Student: The site on this MerR family transcriptional regulator from Nonomuraea muscovyensis mixes greasy helical side chains with polar groups. How can a nanobody cover the grease while giving the polar atoms partners in place of water?

The target sequence is: MEQVADQLGTATEIARALHGLCANLTPAMIRGYAHRGHMVNRGHDKTGRPLYRVGDVLDLLIEKIAG

The starting nanobody is: QVQLQESGGGLEQPGGSLRLSCATSGVISSLNLVGWYRQAPGKQRELVATFISNVGIYYADFVEGRFTISRDNAKNTVYLQMNGLRPEDTAVYYCHAYDNGGGYGPPYNYWGQGTQVTVSS

Computed backbone of the complex, before any changes:
């Protein structure tokens, strides 16, 4: 089991991967965090969808869970 | 209810090593998060490292490869191997567990009492 923070994914991919941790996390929430400047777009996939860093999403979630 | 008890803290010199242990009363493979936080005097409690069920391991950036989280599911014990210790690592280290309730109960955060790690300057 290895460090996951630097893995990239679309908002949909990350919401799906983190479903067990937070079933209420939606792709729209992830895109909203990026739109409001809480995290940055890390590029795009081959179909033009924004990519996000898993660690950036986790930072926000874990702060809400444990904060 | 999950009960957590840390051990293994102590005094070290810069560059030294410590291994922290956290004994849990629950099945650690069933927890959504299980890992380590720390709190230095005058600072907010901050994540060090955590297992994330079905996802992997997350380390805070300040760890910089110096710490390794591990676990023994048969013993329900989580470990933090701390190498390359620095004075800024001085803090109380807390074991943490999170259970999201699995759809049948409220989510809960569980905290141990903490173990002191002191790195001399």
């Amino acid at each position: 089991m290895e460090q996951v923070a630097d893995q990239l994914g679309t908002a949909t991919e990350i919401a799906r991967a983190l479903h067990g941790l937070c079933a209420n996390l939606t792709p729209a929430m992830i895109r909203g965090y990026a739109h409001r400047g809480h995290m940055v777009n890390r590029g795009h996939d081959k179909t033009g969808r924004p990519l996000y860093r898993v660690g950036d999403v986790l930072d926000l979630l874990i702060e809400k869970i444990a904060g | 209810q999950v009960q957590l008890q840390e051990s293994g803290g102590g005094l070290e010199q810069p560059g030294g090593s410590l291994r922290l242990s956290c004994a849990t009363s629950g099945v650690i493979s069933s927890l959504n998060l299980v890992g380590w936080y720390r709190q230095a005097p005058g600072k907010q409690r901050e994540l060090v490292a955590t297992f994330i069920s079905n996802v992997g391991i997350y380390y805070a950036d300040f760890v910089e490869g110096r710490f390794t989280i591990s676990r023994d599911n048969a013993k329900n014990t989580v470990y933090l191997q701390m190498n390359g210790l620095r004075p800024e690592d001085t803090a109380v280290y807390y074991c943490h567990a999170y259970d999201n309730g699995g759809g049948y109960g409220p989510p809960y955060n569980y905290w141990g009492q903490g173990t002191q790690v002191t790195v001399s300057s």

Tutor: All structures and outcomes here are computed, so each verdict reflects a prediction and not a measured affinity. Numbering is sequential along each chain, not an antibody scheme, and residues are the binder's unless I call them the target's.

Initially, Tyr58 in CDR2 lies against target Ala5, Gly55, Leu58 and Ile62, and hydrogen-bonds to the target's Gly55 backbone and Asp59. Leu33 in CDR1, Ile52 in CDR2 and Tyr98 in CDR3 gather around target Leu21.

Student: What does Leu33Ile + Tyr59Leu + Tyr98Arg + Asn109Pro do?

Tutor: It scores far below the start, with no reliable pose. Tyr98 normally covers target Leu21 and Ile65, where arginine's charge may be unwelcome, and proline cannot donate Asn109's hydrogen bond to the target's Ile65 backbone. No single mutation is isolated, though.

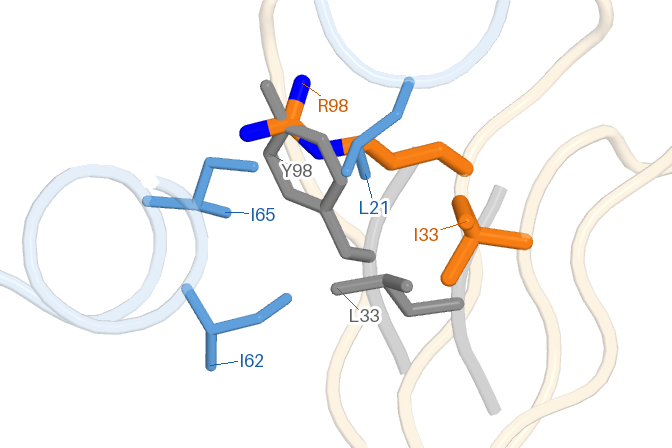
Tyr98Arg and Leu33Ile, with old side chains gray and new ones orange, beside target Leu21, Ile62 and Ile65 in blue. The close-ups each come from a single predicted structure, whose polar contacts are dashed; a bond that most other predictions lack is treated as absent in the text.

Student: And Tyr58His + His96Val + Tyr98Val?

Tutor: This is predicted to destabilize the complex greatly, leaving the binder's placement uncertain. His96 only grazes target Ala66, so shrinking two well-packed tyrosines is the likelier cause. Histidine probably cannot reach both of Tyr58's hydrogen-bond partners.

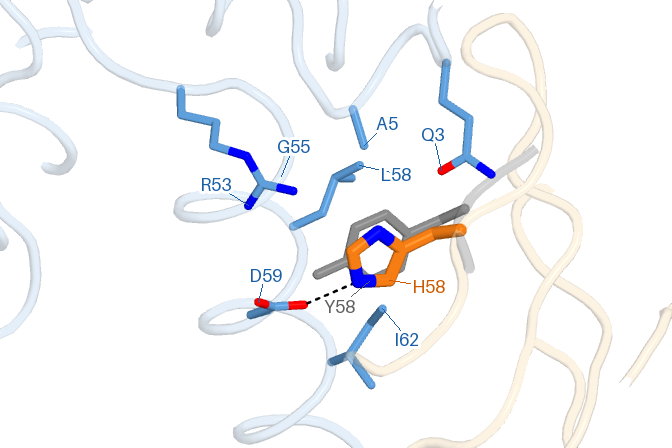
Tyr58His among target Ala5, Gly55, Leu58, Asp59 and Ile62.

Student: What about Leu33Ile + Tyr58Trp + Tyr98Trp?

Tutor: It comes out far behind the start in the prediction, without a dependable pose. Tryptophan is bulkier than tyrosine and lacks its hydroxyl, so being aromatic may not suffice. Leu33Ile also moves a side-chain branch beside target Leu21.

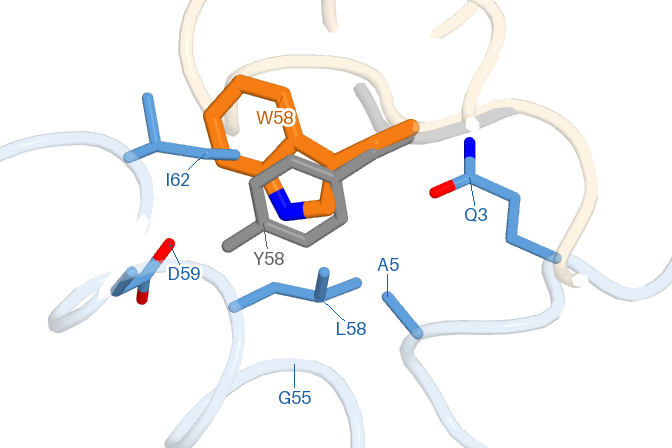
Tyr58Trp with target Ala5, Gly55, Leu58 and Asp59.

Student: How does Leu33Ile + Ile52Leu + Tyr59Asp + Tyr98Thr fare?

Tutor: It underperforms badly in silico, and the start remains the best design so far. No clear pose emerges, perhaps because three side chains around target Leu21 change together, while Tyr59 gives up the ring that rests on target Gln3.

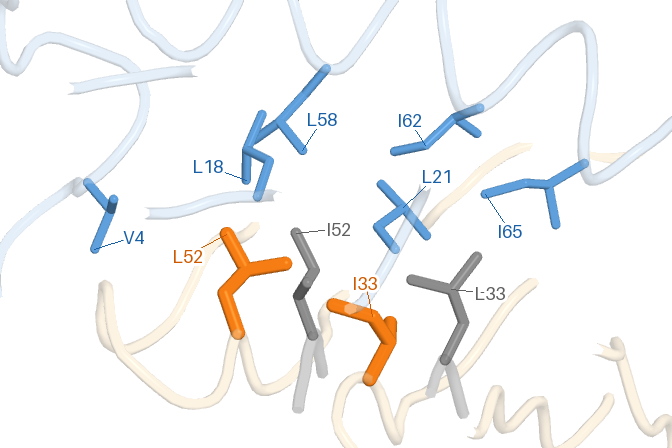
Ile52Leu and Leu33Ile near target Leu21, Leu58, Ile62 and Ile65.

Student: What happens with Ile52Val + Ile57Pro + Pro106Ile + Tyr108Glu?

Tutor: It scores above the start and becomes the best design so far. The smaller Val52 still meets target Leu21 and Leu58. Pro57, which has no backbone NH, loses Ile57's backbone hydrogen bond with target Val4 and its packing against target Met1. Positions 106 and 108 have no lasting target contact before or after. Other contacts vanish too, including Asp61's salt bridge to target Arg53, so the contacts don't explain the gain.

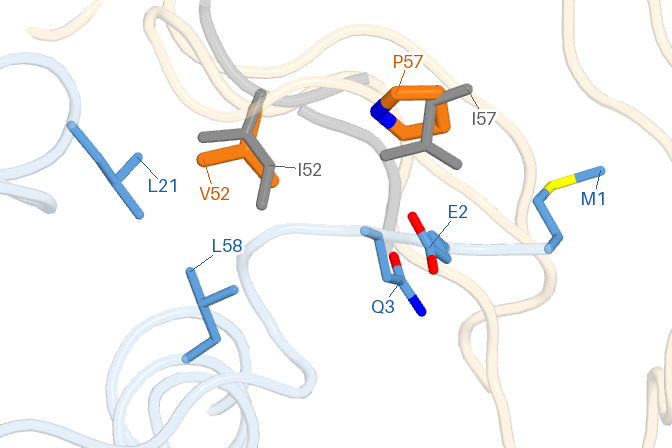
Ile52Val and Ile57Pro with target Met1, Gln3, Leu21 and Leu58.

Student: From that design, what does Thr50Val + Tyr58Ile + Tyr59Glu give?

Tutor: A large predicted destabilization, with no trustworthy pose. Thr50 and Tyr59 only brush the target in the parent, which suggests that losing Tyr58's ring and hydroxyl matters most.

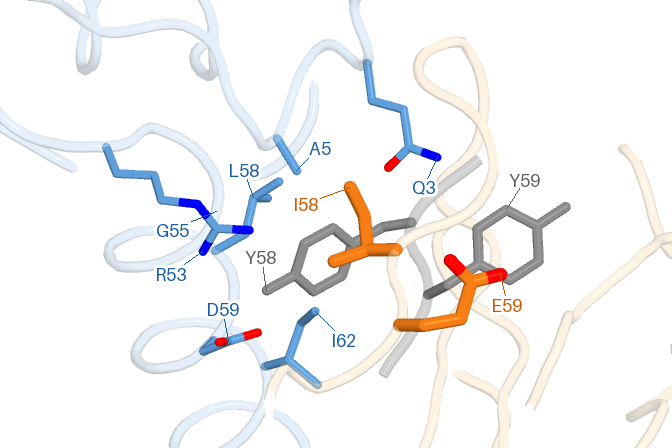
Tyr58Ile and Tyr59Glu beside target Gln3, Gly55, Leu58 and Asp59.

Student: And Val52Trp + Tyr59Trp + Asn100Arg?

Tutor: That scores far below the best design so far and cannot be placed reliably. Tryptophan may crowd the space Val52 fills against target Leu21 and Leu58, and arginine may not reproduce Asn100's hydrogen bond, here to the target's Leu21 backbone.

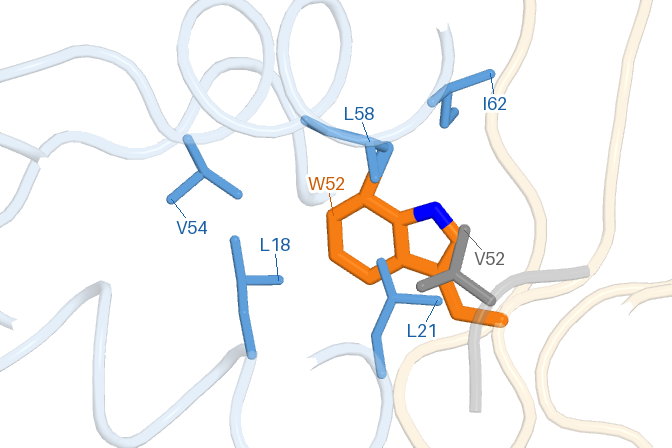
Val52Trp among target Leu18, Leu21, Val54, Leu58 and Ile62.

Student: What about Ser53Arg + Pro107Gly + Glu108Lys?

Tutor: It comes out behind in the prediction and is dropped. Arg53 skims target Gly20 and Leu21 just as serine does, and positions 107 and 108 still hold no steady contact. Tyr98 loses its packing against target Leu21, possibly because CDR3 shifts.

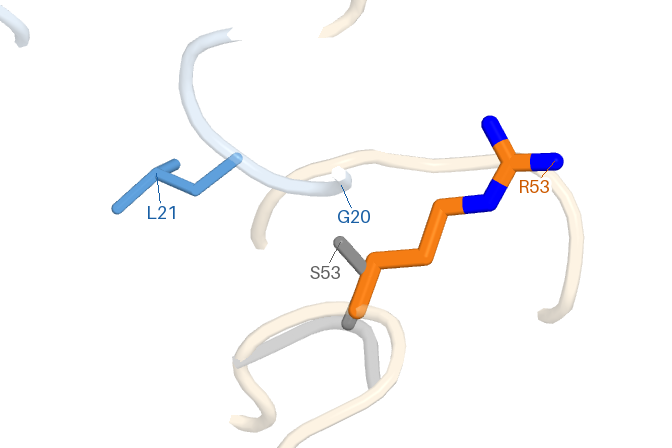
Ser53Arg next to target Gly20 and Leu21.

Student: How does Asn32Ser + Val52Met + Tyr58Ser do?

Tutor: It underperforms by a wide margin in silico, and its pose is unresolved. Serine is probably too small to replace Tyr58's packing, and at position 32 it may fall short of the target's Gly20 backbone, which asparagine hydrogen-bonds.

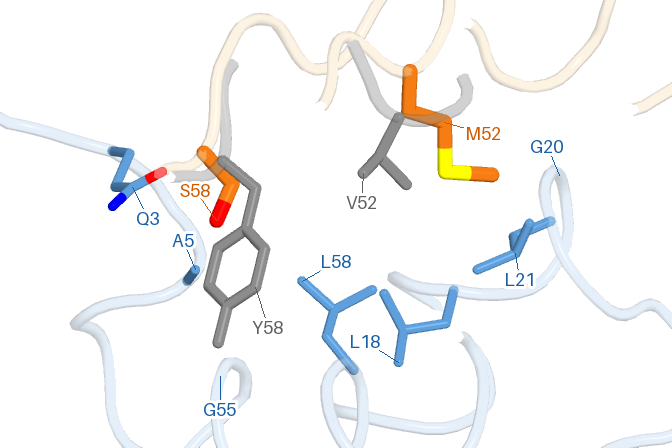
Tyr58Ser and Val52Met, overlaid on the earlier design's pose, with target Ala5, Leu21, Gly55 and Leu58.

Student: And Asn32Pro + Ser53Thr + Asn54Gly?

Tutor: This is predicted to stabilize the complex, making it the best design so far. Pro32 trades the hydrogen bond to target Gly20 for packing against target Leu21. Thr53, with an extra methyl group, settles against both, although Val52 loses target Leu21. Position 54 goes from grazing target Gly20 to grazing target Ala17. Closer nonpolar cover plausibly helps, but the mutations share the credit.

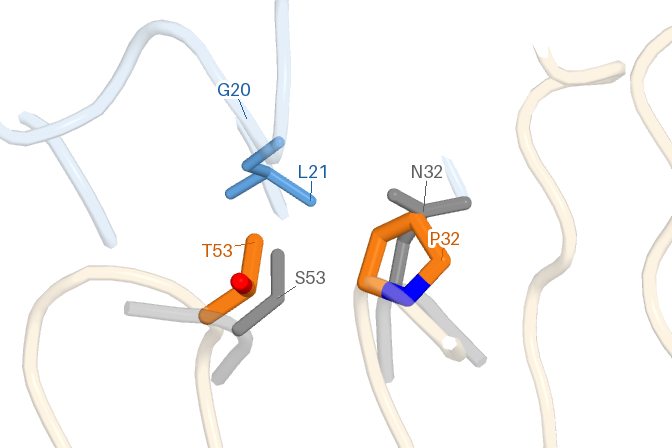
Ser53Thr and Asn32Pro beside target Gly20 and Leu21.

Student: Building on that, what does Val55Thr + Tyr98Pro + Asn100Ser do?

Tutor: It falls far behind in the prediction, with no credible pose. Threonine puts a hydroxyl where Val55 touches target Val4, proline removes the ring over target Leu21 and Ile65, and serine shortens the side chain reaching the target's Gly20 backbone. Any of these could contribute.

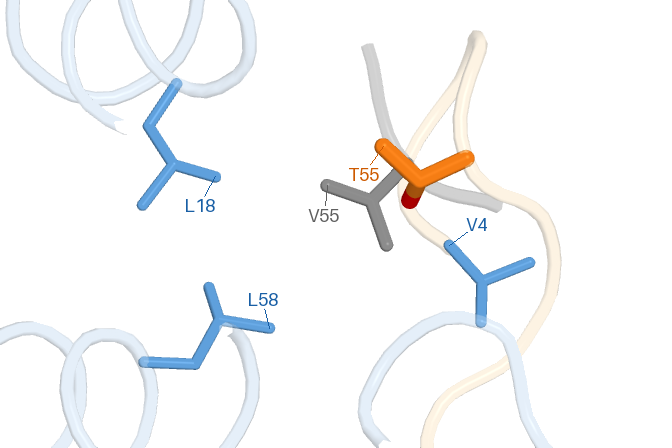
Val55Thr, overlaid on the earlier design's pose, with target Val4, Leu18 and Leu58.

Student: What about Val34Ile + Val52Ile + Tyr58Leu?

Tutor: It scores far below the best design so far, and its placement is uncertain. Val34 has no steady contact and Ile52 is accommodated in the start, so suspicion falls on leucine, which is greasy but cannot make Tyr58's side-chain hydrogen bonds.

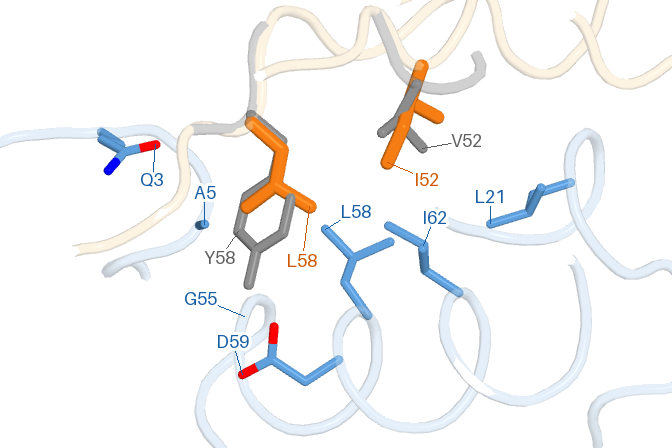
Tyr58Leu and Val52Ile, overlaid on the earlier design's pose, with target Leu21, Gly55, Leu58 and Asp59.

Student: And Val52Tyr + Pro57Gln + Tyr58Trp?

Tutor: The prediction puts it far behind, without a reliable pose. Pro57 hardly meets target Gln3, but Val52 and Tyr58 both press on target Leu58, so enlarging both may overfill that space.

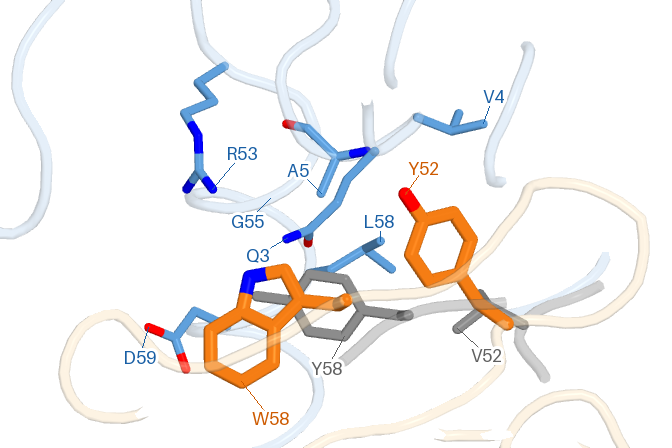
Tyr58Trp and Val52Tyr near target Val4, Ala5, Leu58 and Asp59.

Student: What comes of Pro32Asn + Val52Ile + Thr53Lys?

Tutor: It underperforms the best design so far in silico. Asn32 regains its hydrogen bond to target Gly20 in place of proline's packing, and Ile52 reaches target Leu21 again. However, Lys53 only skims the two target residues that threonine covers, and Asn100 loses its bond to target Gly20. The losses apparently outweigh the restored contacts.

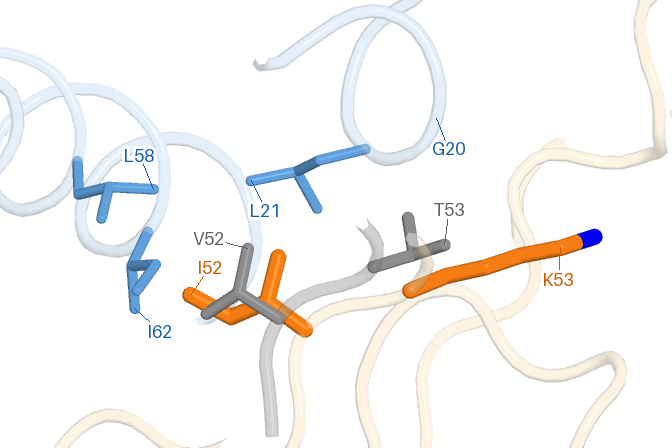
Val52Ile and Thr53Lys with target Gly20, Leu21, Leu58 and Ile62.

Student: How about Val52Trp + Thr53Val + Tyr58Trp + Tyr59Ser?

Tutor: It is predicted to destabilize the complex severely, and no clear pose remains. Two tryptophans may again crowd target Leu58, while serine removes Tyr59's ring from target Gln3. Valine resembles threonine in size, but its effect cannot be separated.

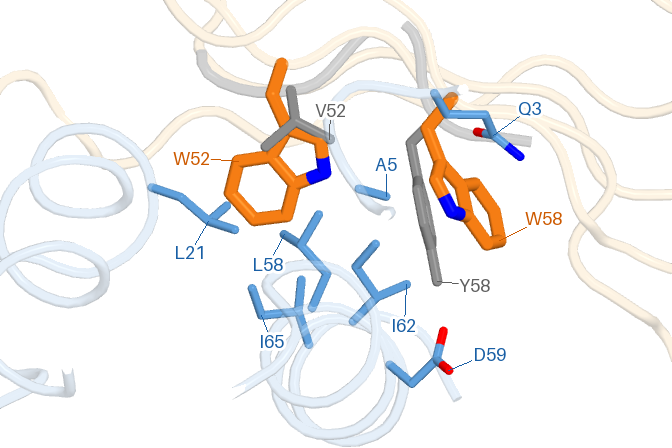
Tyr58Trp and Val52Trp, overlaid on the earlier design's pose, with target Leu21, Leu58, Asp59 and Ile62.

Student: And Tyr58Thr + Asn100Met + Asn109Met?

Tutor: This scores far below its parent, with no dependable placement. Besides the lost tyrosine, methionine side chains cannot donate the asparagines' hydrogen bonds to the target backbone at Gly20 and Ile65, which may leave those groups without partners.

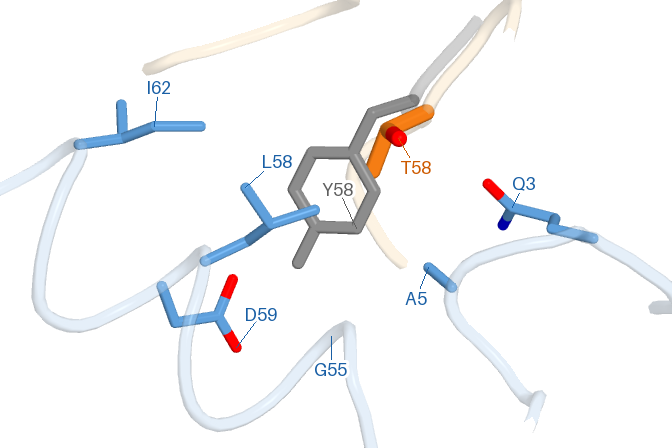
Tyr58Thr, overlaid on the earlier design's pose, with target Ala5, Gly55, Leu58 and Asp59.

Student: What does Pro32Asn + Val52Ile + Tyr58Leu do?

Tutor: It underperforms heavily in silico and has no convincing pose. The same first two mutations, combined with Thr53Lys, keep a pose and cost less. That strengthens the inference that Tyr58's packing and hydrogen bonds are central.

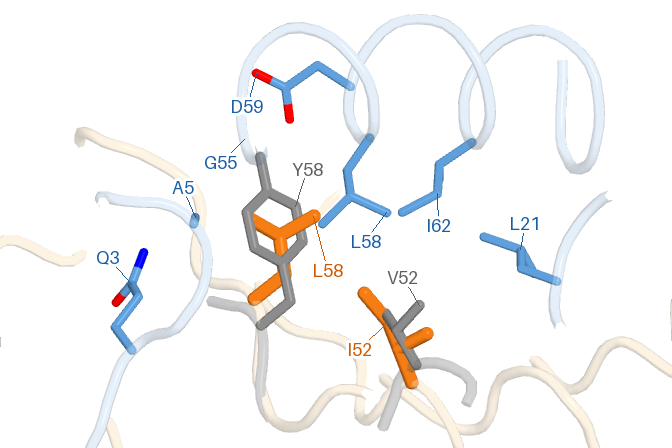
Tyr58Leu and Val52Ile among target Leu21, Gly55, Leu58, Asp59 and Ile62.

Student: And Leu31Phe + Val34Leu + Tyr59Asn?

Tutor: It comes out ahead of the best design so far in the prediction and is kept. Asn59 loses tyrosine's packing against target Gln3 but retains the backbone hydrogen bond, which needs no ring. Positions 31 and 34 have no steady target contact before or after. Val55 gains target Leu58, while Thr53 loses target Leu21. The loops may settle differently, but the contacts don't clearly explain the gain.

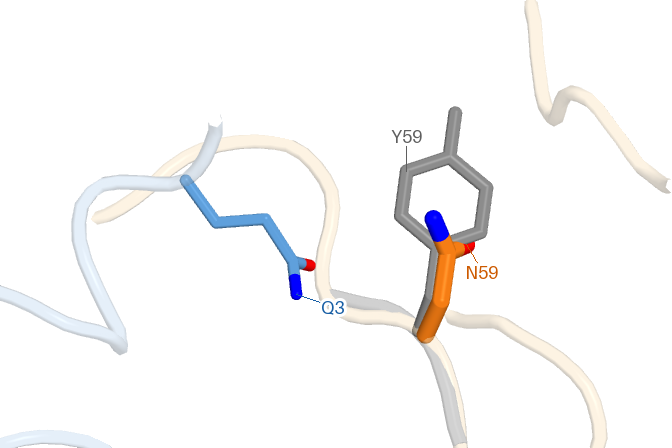
Tyr59Asn beside target Gln3.

Student: Which design is best overall?

Tutor: That one, which scores far above the start and has a confidently predicted interface. It carries Leu31Phe + Asn32Pro + Val34Leu + Ile52Val + Ser53Thr + Asn54Gly + Ile57Pro + Tyr59Asn + Pro106Ile + Tyr108Glu.

Its sequence is: QVQLQESGGGLEQPGGSLRLSCATSGVISSFPLLGWYRQAPGKQRELVATFVTGVGPYNADFVEGRFTISRDNAKNTVYLQMNGLRPEDTAVYYCHAYDNGGGYGIPENYWGQGTQVTVSS

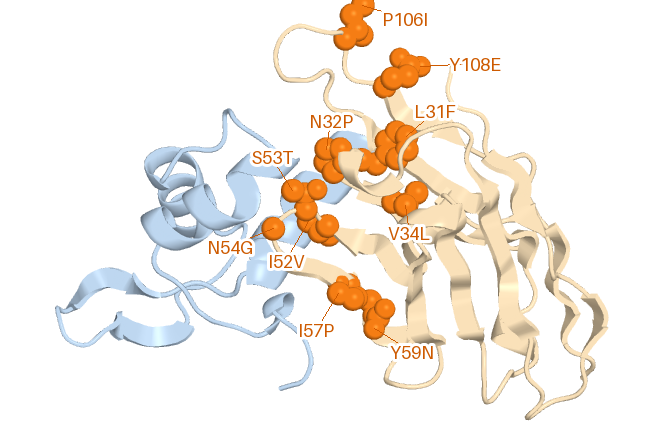
The whole final complex, with the target pale blue, the binder pale orange and side chains that differ from the start as orange spheres.

Student: So what does this target want from a binder?

Tutor: The predictions favor tyrosine at 58, combining packing against target Ala5, Leu58 and Ile62 with hydrogen bonds to target Gly55 and Asp59. They also favor Tyr98 and Leu33 over target Leu21 and Ile65. Every design replacing one of these three falls far behind, though always with other mutations present.

Around them, the predictions favor compact side chains: Pro32 against target Leu21, Thr53 against target Gly20, and Val52 and Val55 against target Leu58. Asn100 and Asn109 offer short polar side chains to the target's backbone, His96 and framework Trp111 cover target Ala66, and position 59 holds target Gln3 through a backbone hydrogen bond.

With the same caution about combined mutations, they argue against bulky residues at 52, long positive side chains at 53, and exchanging the tyrosine at 58 or the asparagines at 100 and 109 for purely greasy groups.